One aspartate stands out on the target, an antibiotic biosynthesis monooxygenase from Planctomycetia. It sits in a helix, flanked by lysines and next to a patch of hydrophobic side chains, and in the starting model it met the first turn of a helix from an 89-residue minibinder.

Target sequence: MKINRRTLLASGTALAGLSYLGGGLQAGGAETATVPADAIILTAMVKAKTGQEEAVKKALMSMVEPTRQEPGCLCYNLHQSKSAPTNFMFYEQWASKKALDAHGKTPHMKALGGKLKGKTDKGGGVVFYELLE

Starting binder sequence: QPEYPSYLLFMLAMQADMFMDDIEEEIERARSGRGRRPSRSRRRRNLQQFDRFKRRLERLAVGLDAEMQKEYERFIARLEKVEEEYEKQ

Structure prediction before any mutation:
Amino acid sequence: MKINRRTLLASGTALAGLSYLGGGLQAGGAETATVPADAIILTAMVKAKTGQEEAVKKALMSMVEPTRQEPGCLCYNLHQSKSAPTNFMFYEQWASKKALDAHGKTPHMKALGGKLKGKTDKGGGVVFYELLE
Amino acid sequence: QPEYPSYLLFMLAMQADMFMDDIEEEIERARSGRGRRPSRSRRRRNLQQFDRFKRRLERLAVGLDAEMQKEYERFIARLEKVEEEYEKQ
């Protein structure tokens, strides 16, 4: 099987949009070369309970591709702390408040709650940032 | 700022869910005889936290569609049930 998700993504809406802009497909991945000045920038931290790191990692990984396909998702990168492997962090950029709010209503966001139930610990949270340069 | 209430509501509900898990574990320990009892100050802080979650969730739960409204009401019912069980300690 098959044509992987990368090929499907490249043949789908992302390629059509990039063709119209005349930009290079080297923008590949989920990141663009520039960040709009009014982008909403945040980090979302999730702390796994000790012993639940792999289950939490798998649950959080399932968010990456569906979220990157959302309208207005400019960046959505998952990280795991090297020194504290229970700590995971999404770095996110969103084009508008409407886009971020819609993200909160998605089926994959609702599914994430169930996947994380009983597996996370205190110390997570969301921090919003202002771009300074 | 509640400029993305659905996103913030989801994130807050996750925090409240983790808090309820901690409370349910504390109740289970007390019921099984393994736990010592919380100090009066810890008990007061926990009861205040239930109130804080309820107020914050209510402020964010505005303009929900029918599906989200139903999920919210179910979540609040659970939160109140866990609070009631904790008050019996």

That aspartate, target D101, formed hydrogen bonds with binder S6 and Y7. The binder's first helix ran on past target M109, V126 and F128 toward K117 and T120, while its third helix approached target K105 and K110.

All structures here were predicted, and every outcome was computed from those models rather than measured. Each variant carried one binder mutation and was compared with the reference, the best design up to that point.

## Variant 1: Y4→V

With Y4→V, the design ranked worse than the starting binder. Y4, in the loop before the first helix, had rested against target K97, L100, D101 and F128. The valine variant could not be placed on the target with confidence, so its contacts are uncertain. A short, branched side chain probably could not cover the same surface as the tyrosine ring.

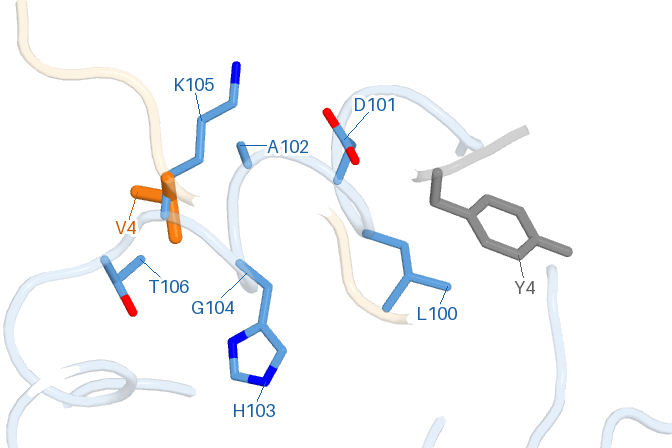
Y4→V laid onto the reference pose near target L100, D101 and K105, with the old side chain in gray, the new one in orange and target residues in blue. Only one of the repeated predictions is pictured each time, with dashes for its possible hydrogen bonds; the text follows the consensus of the predictions, so the two can differ.

## Variant 2: F10→Q

F10→Q ranked worse. In the first helix, binder F10 had leaned on target M109, and with glutamine there the prediction gave no reliable binding position. A polar amide is plausibly a poor partner for a greasy methionine, though no dependable structure was available to check that idea.

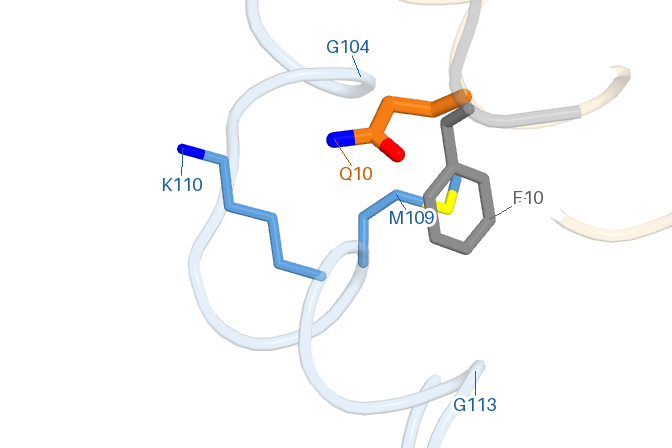
F10→Q with target G104, M109, K110 and G113.

## Variant 3: S6→A

The modelled interface improved greatly with S6→A, which became the reference. At the start of the first helix, serine had hydrogen-bonded to target D101 through both its backbone and its side chain. Alanine kept the backbone bond and the contact with target K105. Elsewhere, binder P5 now touched D101, and binder F10 reached target L112.

Giving up a hydrogen bond can evidently pay off. Alanine favors helical structure and has no hydroxyl to strip of water, so it may have let this turn settle more snugly against the target.

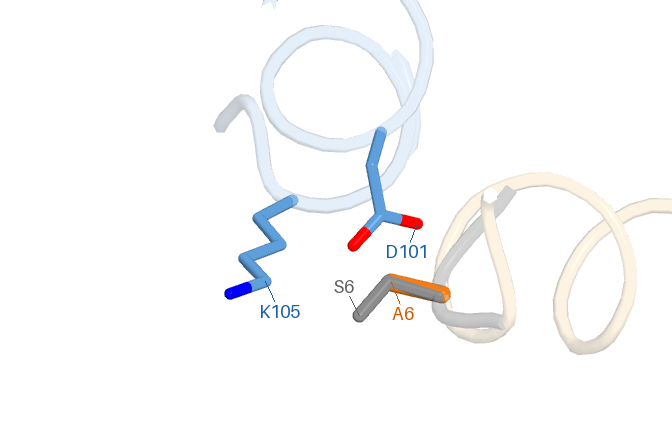
S6→A beside target D101 and K105.

## Variant 4: D65→Q

D65→Q ranked far worse. In the reference, this aspartate in the loop before the third helix formed a salt bridge with target K105, whereas neutral glutamine only grazed the lysine. Binder E67 also lost its salt bridge with target K110, and binder F10 and M18 lost touch with target L112 and D121, respectively. The charge pair may have helped position the binder as a whole.

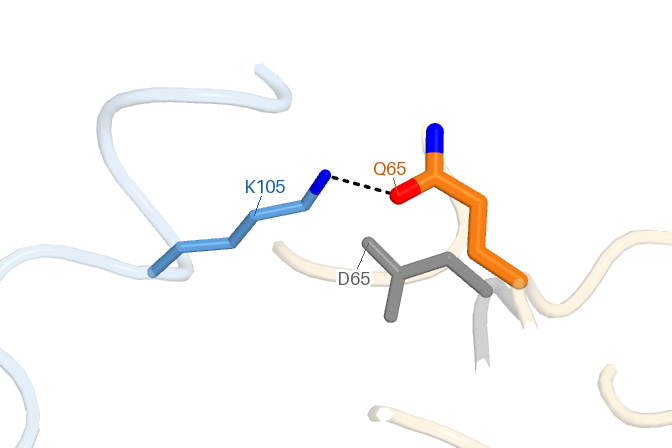
D65→Q next to target K105.

## Variant 5: A6→I

The modelled interface deteriorated with A6→I. Isoleucine preserved the backbone bond to target D101 and the contact with K105, and added packing against D101 and G104. However, binder P5, F10 and M18 came away from target D101, L112 and D121, respectively. The extra bulk may have nudged the helix aside, trading local contact for a poorer fit along its length.

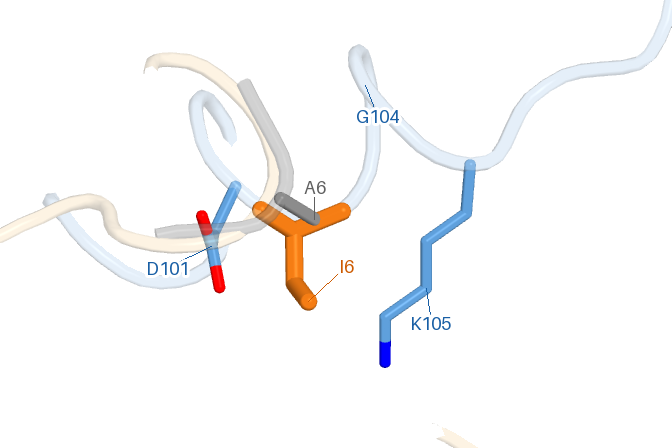
A6→I among target D101, G104 and K105.

## Variant 6: D21→E

D21→E ranked worse, although the charge was unchanged. Farther along the first helix, the aspartate had formed a salt bridge with target K117. Glutamate, longer by one carbon, hydrogen-bonded to the backbone of target G118 instead. The position of the carboxylate seems to have mattered, with the new bond failing to make up for the lost ion pair.

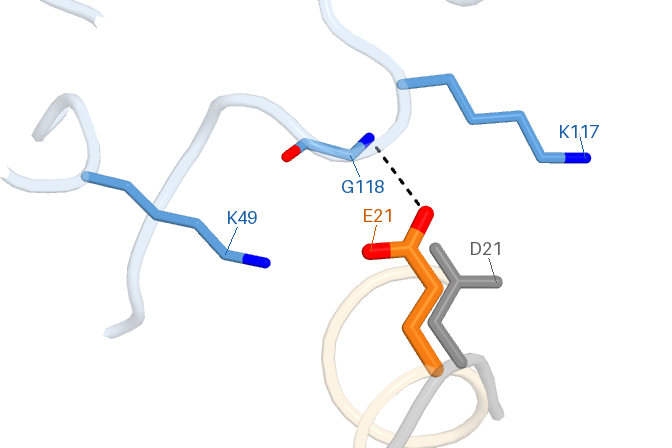
D21→E with target K49, K117 and G118.

## Variant 7: E71→T

E71→T also ranked worse. From the third helix, binder E71 had reached across to form a salt bridge with target K110. Threonine, short and uncharged, made no consistent contact with the target. Losing that attraction is the simplest explanation, though threonine is also less at home in a helix.

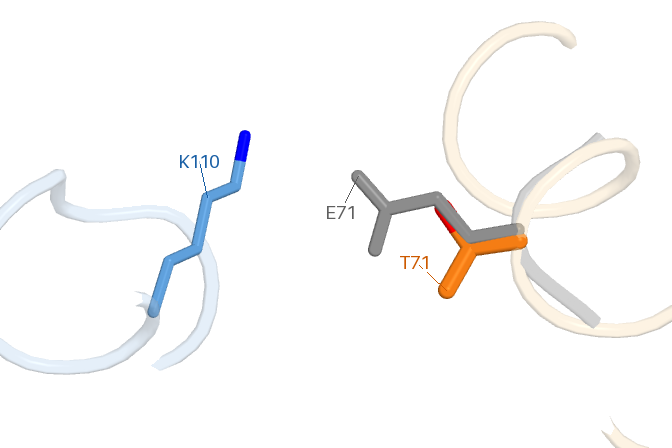
E71→T opposite target K110.

## Variant 8: M18→A

M18→A ranked better and was carried forward alongside A6. Methionine in the first helix had lain against target T120 and D121, and alanine still touched both. Binder Y7 gained a contact with target L42, and binder D21 added a hydrogen bond to the backbone of target G118. Binder F10 exchanged its contact with target L112 for one with K110. A small side chain may have let the helix sit more comfortably against this polar target loop.

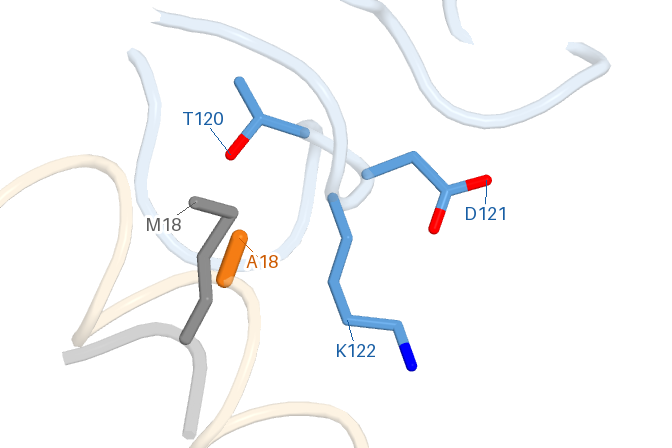
M18→A beside target T120, D121 and K122.

## Variant 9: A6→E

With A6→E, the modelled interface deteriorated. The backbone bond to target D101 and the contact with K105 survived, but glutamate pressed against D101 and brought a second negative charge close to it. Binder E3 lost its packing and salt bridge with target K97, and binder Y4 no longer touched D101. Repulsion and crowding probably both disturbed this end of the binder.

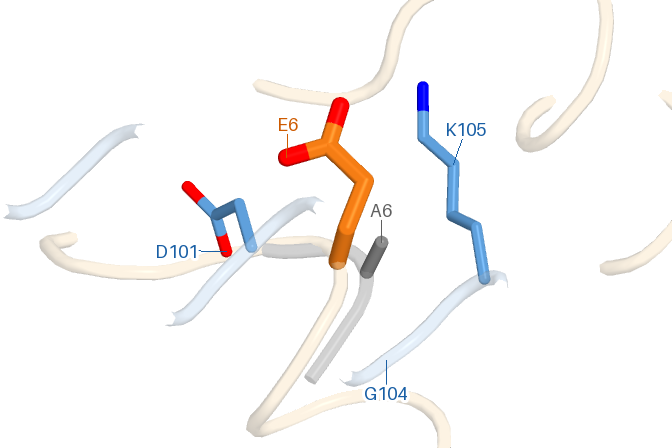
A6→E near target D101, G104 and K105.

## Variant 10: D65→P

D65→P ranked far worse. Proline hardly reached target K105, where aspartate had made a salt bridge. Other contacts shifted: binder F10 went from target K110 to L112, binder M14 met target V46, and binder D22 switched its salt bridge from target K49 to K122. Proline may have strained the loop, but since glutamine had also fared badly, the missing charge is the likelier common cause.

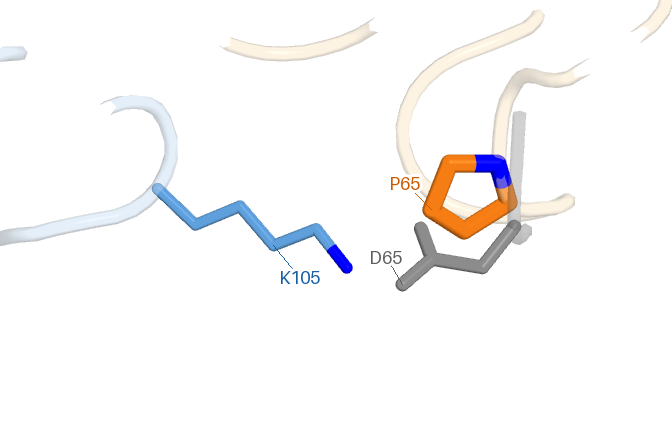
D65→P next to target K105.

## Variant 11: Y4→S

The Y4→S variant ranked worse. Tyrosine in this reference spanned target I40, K97, L100, D101 and F128. Serine stayed in touch with L100 and D101 and hydrogen-bonded to the backbone of K97, but it no longer reached I40 or F128. As with valine, a smaller residue apparently left too much of this hydrophobic patch uncovered.

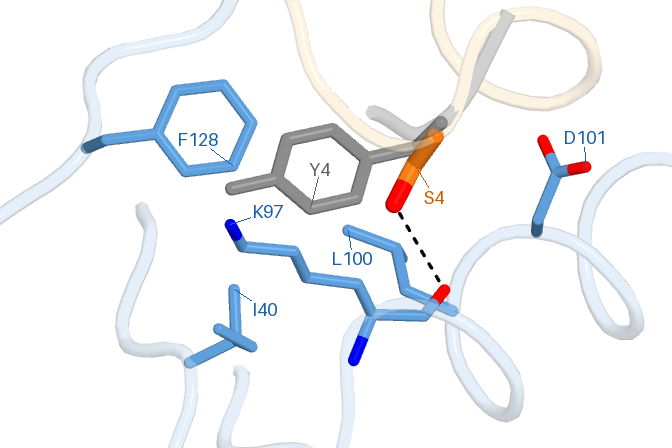
Y4→S with target I40, K97, L100, D101 and F128.

## Variant 12: L8→F

L8→F made the modelled interface deteriorate. Both residues sat against target F128 from the first helix, so the ring found no new partner. Binder F10 traded target K110 for L112, and binder M14 gained target L116, while binder Y4 lost target D101 and binder Y7 lost target L42. The larger side chain may have tilted the helix at the expense of those tyrosine contacts.

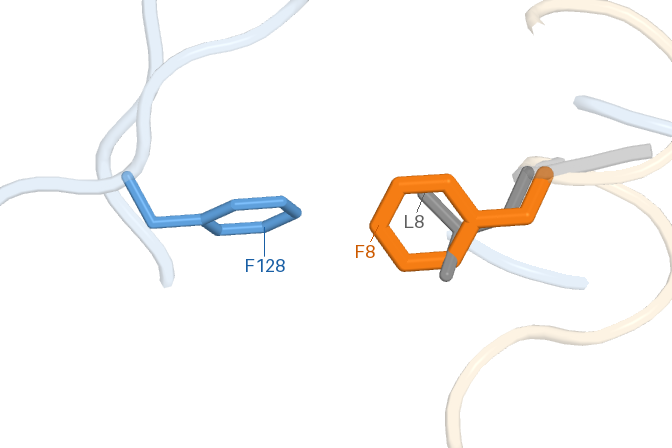
L8→F against target F128.

## Variant 13: Q15→M

Q15→M ranked about the same, and the reference stayed as it was. Midway along the first helix, glutamine had touched target G124, while methionine touched neighboring G125. Binder F10 moved from target K110 to L112 and G113, binder M14 gained target V46, and binder D22 lost its salt bridge with target K49. These gains and losses may simply have cancelled out.

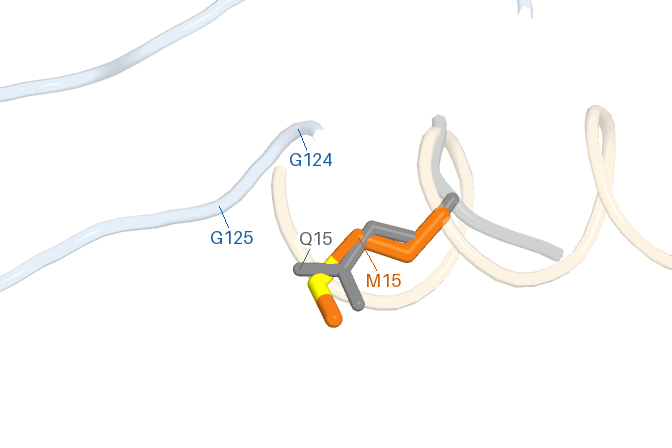
Q15→M near target G124 and G125.

## Variant 14: A18→S

A18→S left the modelled interface about as good as before, and alanine was retained. Serine replaced alanine's packing against target T120 and D121 with a hydrogen bond to the T120 backbone. Together with the earlier change from methionine, this suggests that small size mattered more here than polarity.

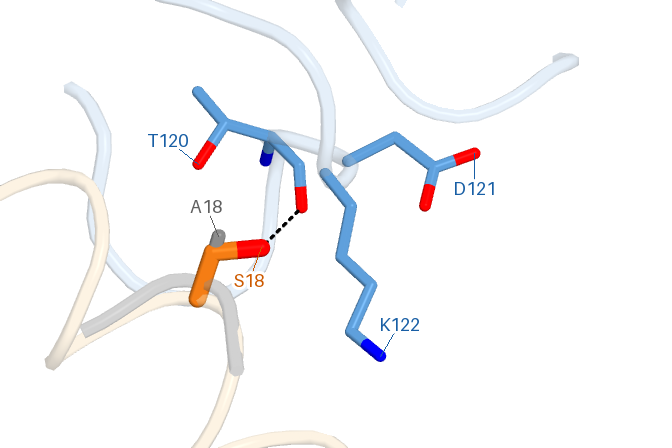
A18→S beside target T120, D121 and K122.

## Variant 15: F10→V

The modelled interface improved with F10→V, which joined A6 and A18 in the reference. Phenylalanine had touched target G104, M109 and K110, whereas valine touched only M109. Farther along the helix, binder D22 gained a salt bridge with target K122. Given the earlier result with glutamine, this position seems to favor a nonpolar partner for M109, and a compact one may fit more easily than a ring.

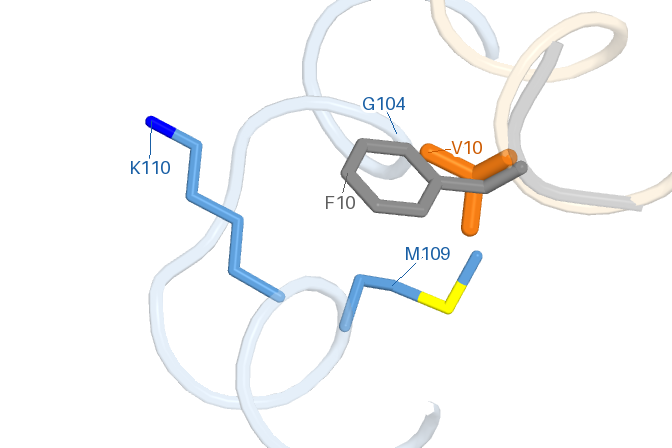
F10→V with target G104, M109 and K110.

## Variant 16: Y4→H

Y4→H ranked far worse. Histidine touched the same target residues as tyrosine had, namely K97, L100, D101 and F128, so the contacts do not explain the drop. Its smaller, more polar ring may have been a poorer match for the leucine and phenylalanine.

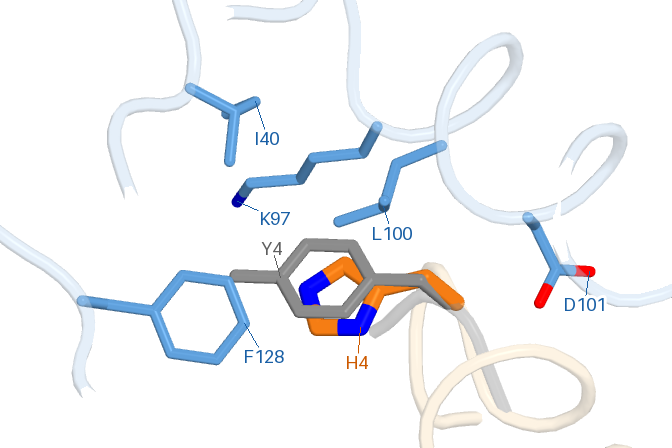
Y4→H among target I40, K97, L100, D101 and F128.

## What this target wants from a binder

The best design combined S6→A, M18→A and F10→V. It ranked far better than the starting binder, and its interface was predicted with confidence.

Final binder sequence: QPEYPAYLLVMLAMQADAFMDDIEEEIERARSGRGRRPSRSRRRRNLQQFDRFKRRLERLAVGLDAEMQKEYERFIARLEKVEEEYEKQ

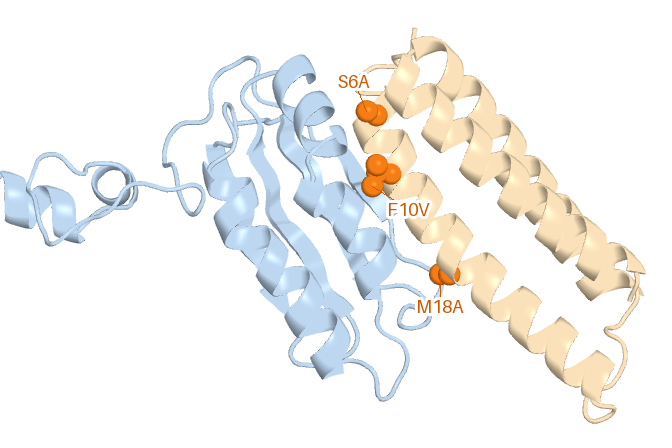
The final complex, with the target in pale blue, the binder in pale orange and the side chains that differ from the start as orange spheres.

The predictions favor a helix whose first turn offers backbone hydrogen bonds to target D101, with tyrosine at binder position 4 covering target L100 and F128. Valine, serine and histidine all ranked below that tyrosine. Binder Y7 and M11 extended the hydrophobic contact over target M109 and V126, although neither was mutated to test its importance.

Along the rest of that helix face, the models preferred modest side chains: alanine at binder position 6, leucine over phenylalanine at 8, valine at 10, and alanine or serine at 18. Every retained mutation made a side chain smaller. Position 15 accepted glutamine or methionine.

Around this core, the predictions favor acidic residues placed to meet the target's lysines, above all binder D65 opposite K105, and also binder D21 opposite K117. Binder E71 was preferred to threonine too, though its salt bridge with target K110 was not among the final contacts. They argue against neutralizing these acids, lengthening D21, putting a polar amide against target M109, or crowding target D101 with a bulky or negatively charged side chain.